A minibinder against ATP synthase subunit delta

The target was ATP synthase subunit delta from a SAR202 cluster bacterium.

Target sequence: MAGRSLPSAKRYAQAAFDIAQASDSMQKWDEQLSMLAQASGVPEFALLMQAPEINPEERSKALESVLPSLSDGTRNLLMLIAKRGAVKVLPQVYSRFQELSDAAQGVVRVQVTSAIDLTDADQKRITEQLATSLGKEVRITTAVKPELLGGLVIRVGDRVIDGSAQQRLQALKGTLARGIV

Starting binder: SKVTLLAQIISKLFKKVIEKKAKTISEEKFRTAFRKKVIIILRILKGEIDPEEAIDEILEIIKDLFKDNPDDYKEIDKEYNKEKLIKLLKSL

Predicted starting complex, target first:
């Protein structure tokens, strides 16, 4: 055991994805993993699942009490992760599962950061513009970053399109410093 | 076994809570209720609280969770009030 590293979140997510795809249960697994990721954000849940003084039978029954809607498959995955002391990686497991699911459906994930909250209409318009530009279905997530001063930062995978006022000001400063104007 | 008996009762109760969940109850309220439930279970496992005291605390969590949804709470309380839960605990 001393020479073994903990399995990565990617391996857990791949296992869940393979099961979900083979059994046509992607939505169910998404809901179950989302629930586990949220539960893992509660420190006392990690203690319940990983504390050595709790025997496996008691842990199993306690788990039924706190998360009664868990499916057998998701429960088995959670117990495996907990045995490895890796409950806190569940958010990364869920995030990776979502990437695999979206890729299998041809959906492109896009993060849009703005200075103020985007309205639902703004989000719809941006989604449609990106879908047209990329030729694929797009799912956006939004974040607010007031220091942008205006405009948008759009992240698609590793690519970043920075249309913020902050980025434009920096480009202008660089031009003036070189004496190009 | 004490954990087993209480787990059966809590499981039945929270399956009903999930069935009656109103979409307007915030995610933060559910997370807070979940944390409180986990703490109660840890106290039971440590022998710090007995099952009847645990039932009182669990029912307070549910009352708080549904305070803006009184009709849903009434449905849960009708089937899973303290008297019925204690009776169920003693029958197991």

All structures and binding outcomes described here were computed, not measured in the laboratory.

The variant combining S11I, F14M and L45Y showed a predicted loss in affinity. In the starting binder, S11 and F14 on the first helix had only grazed the target near P68, while L45 on the second rested against the target's I54 and E58. Tyrosine may have been too bulky there, but the variant could not be placed reliably, and the starting design remained the incumbent.

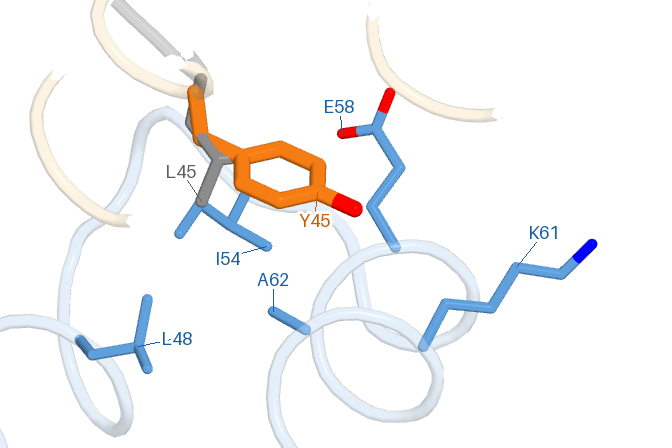
L45Y beside target I54 and E58, with the old side chain gray, the new one orange and target residues blue. Dashes in these pictures mark polar contacts in a single prediction; the text goes by what most predictions agree on, which may be fewer bonds.

With S11H, F34N, R35N and L42E, modelled binding was severely impaired. The binder's F34 had lain against the target's A39, V42, F45, V66 and L67, R35 had formed a salt bridge with target E44, and L42 had touched target E44 and L48. No dependable complex emerged. Polar groups on a greasy surface, and an acid beside E44, were plausible causes.

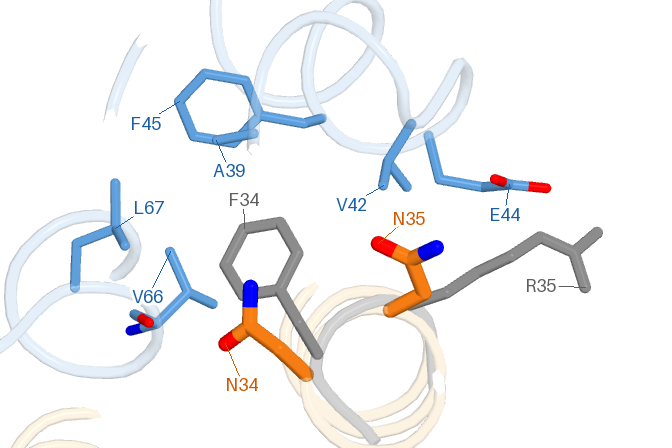
F34N and R35N laid onto the earlier pose, near target V42, E44, F45 and V66.

With A7P, F14A and R35I, the binder's predicted hold loosened greatly, and its position became uncertain. A7 had packed against the target's K61 from within the first helix, which proline would tend to distort. The other changes removed an aromatic ring and the charge that paired with target E44.

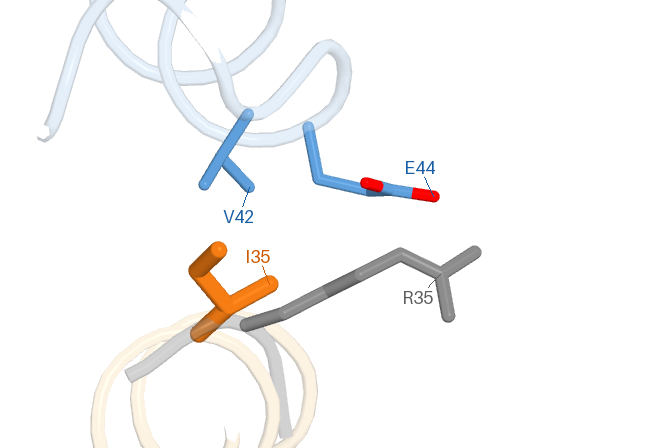
R35I laid onto the earlier pose, beside target V42 and E44.

Given A7L, F34I and K37L, the incumbent was far outperformed in predicted binding, and this variant replaced it. The binder's L7 kept the contact with target K61 and added a backbone hydrogen bond to target S65. I34 touched only the target's V66, and L37 gave up lysine's hydrogen bond to that residue's backbone. Elsewhere, binder I18, E27 and F30 gained contacts with target P68, Q38 and M35, respectively. The helices may have settled into a broader fit, though no single change could be credited.

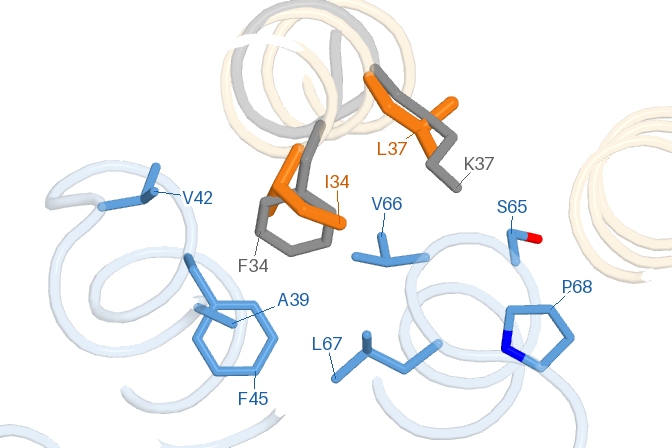
F34I and K37L near target F45, S65 and V66.

R31Y, R35H, L37H and L45Y, placed in the incumbent, shifted predicted binding very unfavorably and left no trustworthy structure. The binder's R31 had lain along target Q38 and V42, and R35 had paired with target E44. Rigid rings probably substituted poorly for these long, flexible side chains, although the changes at 37 and 45 could also have contributed.

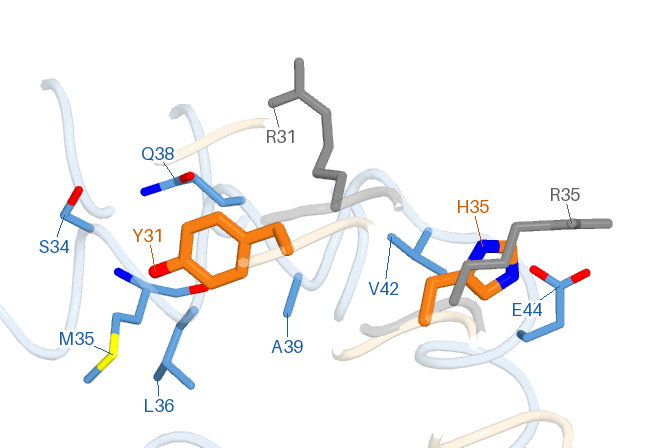
R35H and R31Y laid onto the earlier pose, near target Q38, V42 and E44.

The variant carrying L7M, F30A, R31K and R35V gave a large predicted loss in affinity, with no settled binding arrangement. The changes at 7 and 31 were chemically mild. Alanine, however, removed the binder ring that had covered target M35 and Q38, and valine could not form a salt bridge with target E44, making these the likelier causes.

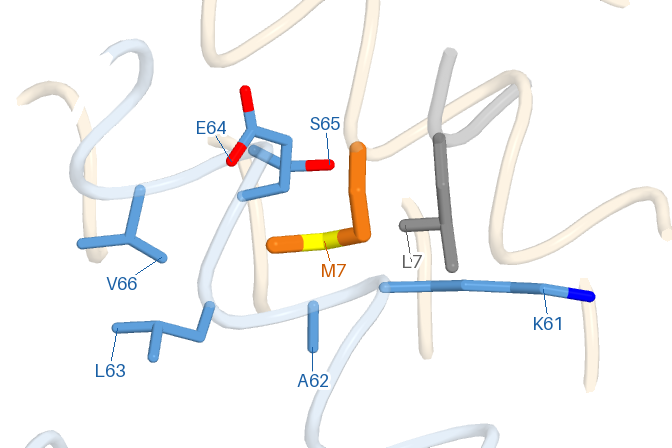
L7M laid onto the earlier pose, near target K61 and S65.

In the F30E, R31Y, L42Q and L45I variant, computed binding was badly impaired. The binder's F30 and L42 had met the target's nonpolar M35 and L48, and both were replaced by side chains that are costly to strip of water. This offered a possible explanation, but the new contacts could not be established.

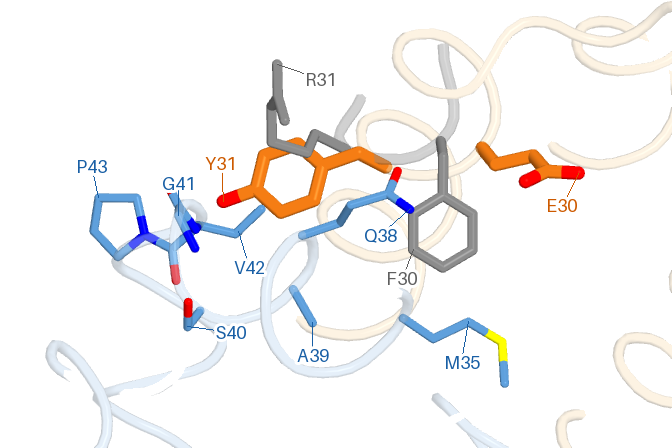
F30E and R31Y laid onto the earlier pose, near target M35, Q38 and V42.

With S11K alone, the modelled hold loosened sharply, and the binder lost its defined position. In the incumbent, S11 had come to sit against the target's E64, hydrogen-bonded to its backbone. Lysine might seem a natural partner for glutamate, but this close approach apparently suited a short side chain better than a complementary charge.

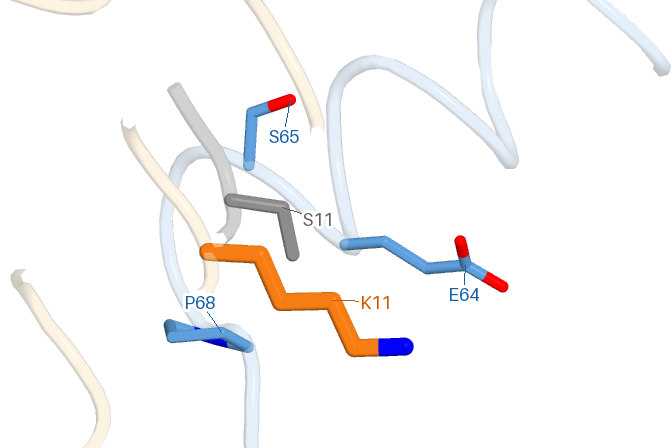
S11K near target E64, S65 and P68.

Against a variant with F14Y, I18L, F30Y and R31V, the incumbent remained much the better predicted binder. The binder's Y14 still touched target V66 and P68, and L18 still touched P68. Y30, however, kept target Q38 but lost M35, and the short V31 scarcely reached target Q38 and V42. Thinner coverage of this end of the site may have explained the decline.

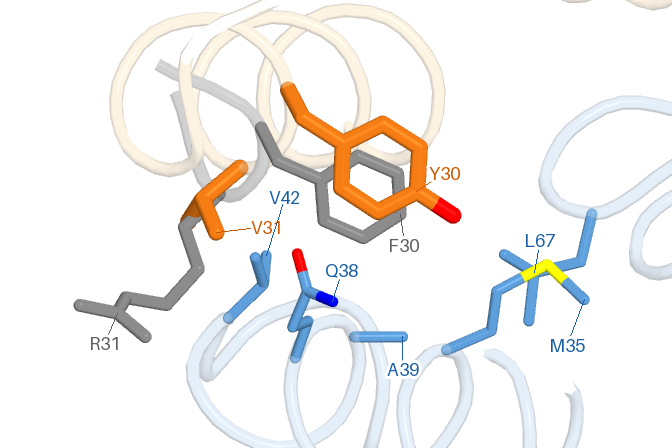
F30Y and R31V near target M35, Q38 and V42.

I41V, introduced into the incumbent, shifted predicted binding favorably and was carried forward. Both side chains packed against the target's A62, so the contacts did not explain the gain. Removing one carbon may have let the second helix seat more comfortably while keeping the position nonpolar.

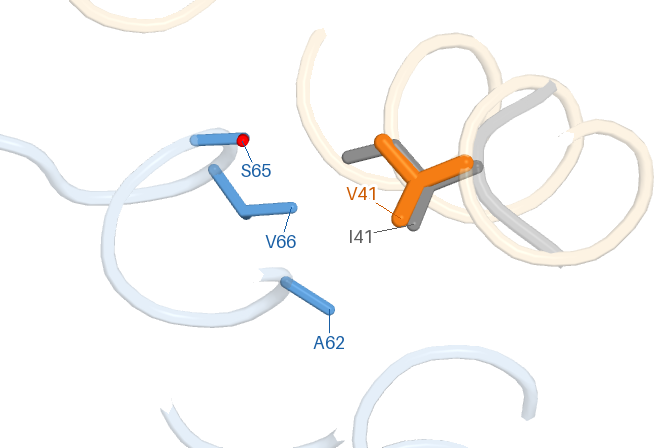
I41V near target A62, S65 and V66.

The variant with F14Q, K23N, R31L and V38W registered a large predicted loss in affinity and could not be positioned with confidence. The binder's F14 had touched target P68, and K23, in a loop, had made no lasting contact. V38, by contrast, had been enclosed by the target's E44, F45, L48 and V66, where tryptophan probably lacked room.

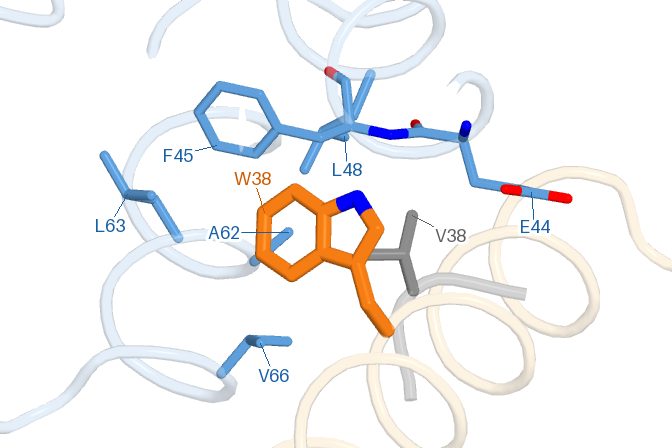
V38W among target E44, F45, L48 and V66.

For F14D, F30M, R31K and L42F together, expected binding was heavily impaired. Aspartate brought a negative charge near the target's P68 and acidic E64, methionine replaced the ring against target M35 and Q38, and phenylalanine added bulk beside target L48. Without a credible complex, these effects could not be separated.

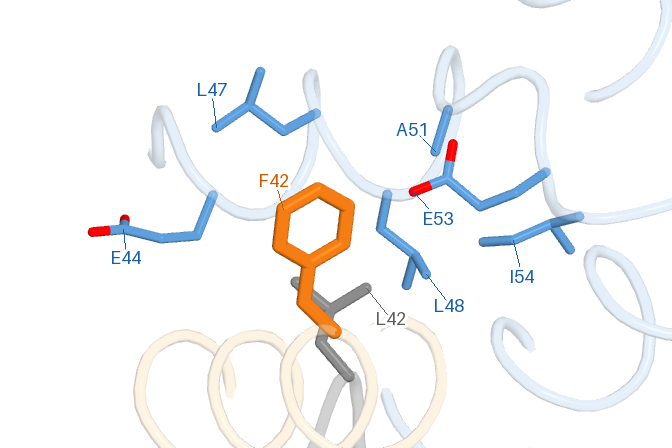
L42F near target E44, L47 and L48.

With I10Y, the predicted hold weakened greatly, leaving no convincing structure. The binder's I10 had packed against the target's small S65. A long aromatic side chain may have crowded that approach or disturbed the packing between the binder's own helices.

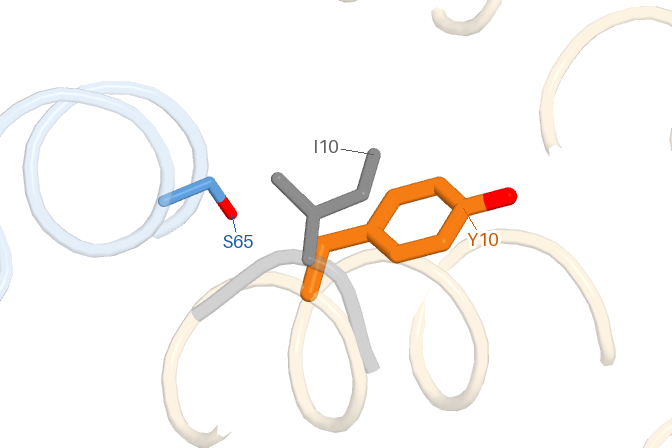
I10Y beside target S65.

Once F14N, K15R, E27N and I39R were made, the incumbent was outperformed in modelled binding, and this variant succeeded it. The binder's N14 hydrogen-bonded to the backbone of target S65, and R15 formed a salt bridge with target E64, both retaining contact with P68. N27 stayed against target Q38. R39 formed a salt bridge with target E44, while binder R35 lost its own. Binder R31 also gained a hydrogen bond to target Q38, and I34 exchanged target V66 for V42. Better polar pairing around the nonpolar center probably helped, but no change was tested alone.

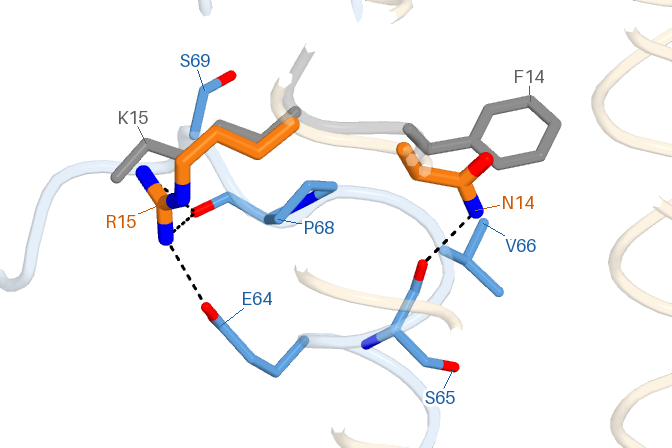
K15R and F14N near target E64, S65 and P68.

I34V, L37A and V41T, placed in the incumbent, shifted predicted binding unfavorably. The binder's V34 still touched target V42 and F45, and A37 still touched target V66. T41 kept target A62 and gained a hydrogen bond to S65, but no longer packed on V66. On the first helix, T4 lost its contacts with target K61. The new hydrogen bond apparently did not repay the reduced nonpolar bulk.

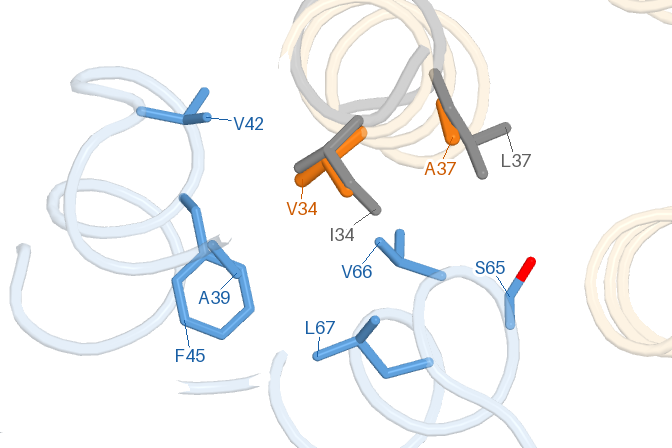
I34V and L37A near target V42, F45 and V66.

The variant bearing L7E, R15A, F30H and V38A showed a steep predicted loss in affinity, and its placement was unresolved. The changes removed the binder's salt bridge to target E64 and reduced its nonpolar surface opposite target K61, M35 and the hollow beside F45. Weakening so many parts of the interface together was probably too much.

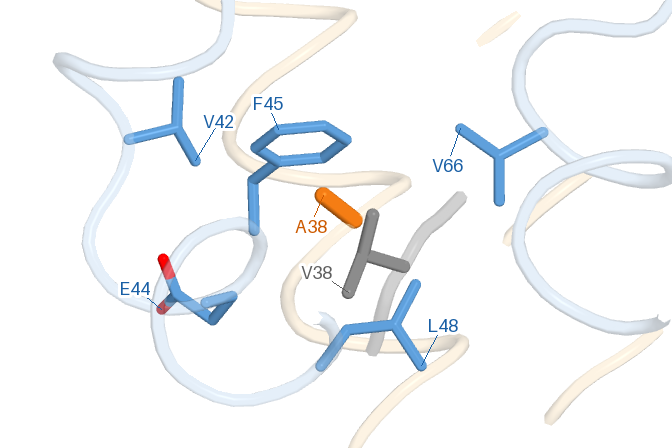
V38A laid onto the earlier pose, near target F45, L48 and V66.

With V38S, predicted binding was essentially unchanged, and the incumbent was kept. Serine still touched target E44 and F45 but no longer reached L48 or V66. Meanwhile, binder N14 gained a hydrogen bond to the backbone of target V66, and I34 reached target A39, which may have compensated. This tolerance suggested that shrinking position 38 was not by itself responsible for the preceding variant's decline.

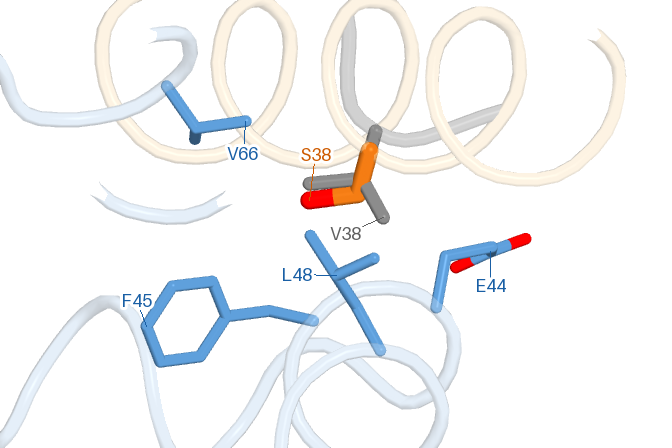
V38S among target E44, F45, L48 and V66.

The best design overall carried A7L, F14N, K15R, E27N, F34I, K37L, I39R and I41V. It had a confidently modelled interface and was predicted to bind far better than the starting design.

Final binder: SKVTLLLQIISKLNRKVIEKKAKTISNEKFRTAIRKLVRIVLRILKGEIDPEEAIDEILEIIKDLFKDNPDDYKEIDKEYNKEKLIKLLKSL

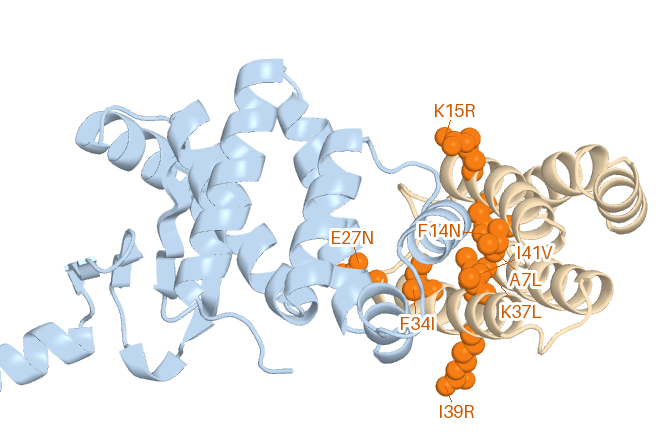
The final complex, with the target pale blue, the binder pale orange and side chains differing from the start as orange spheres.

The predictions favored a second helix that covered the target's V42, F45, L48, I54, A62 and V66 with moderately sized aliphatic side chains: I34, L37, V38, V41, L42 and L45. Valine was preferred to isoleucine at 41, and position 38 tolerated serine. Binder F30 and R31 extended the interface over target M35 and Q38, and every variant that replaced either fared much worse, though always alongside other changes.

On the first helix, the predictions favored L7 against target K61, with I10 and a small S11 close to target E64 and S65. At the margins, the best design offered N14 to the target's backbone and paired R15, R39 and K23 with the target's acidic E64, E44 and E31, respectively. The clearest things to avoid were tyrosine at binder position 10 and lysine at 11, each unfavorable on its own. Combined changes also argued, less directly, against proline in the first helix, large rings at 38, 42 and 45, and several polar replacements at once on the nonpolar face.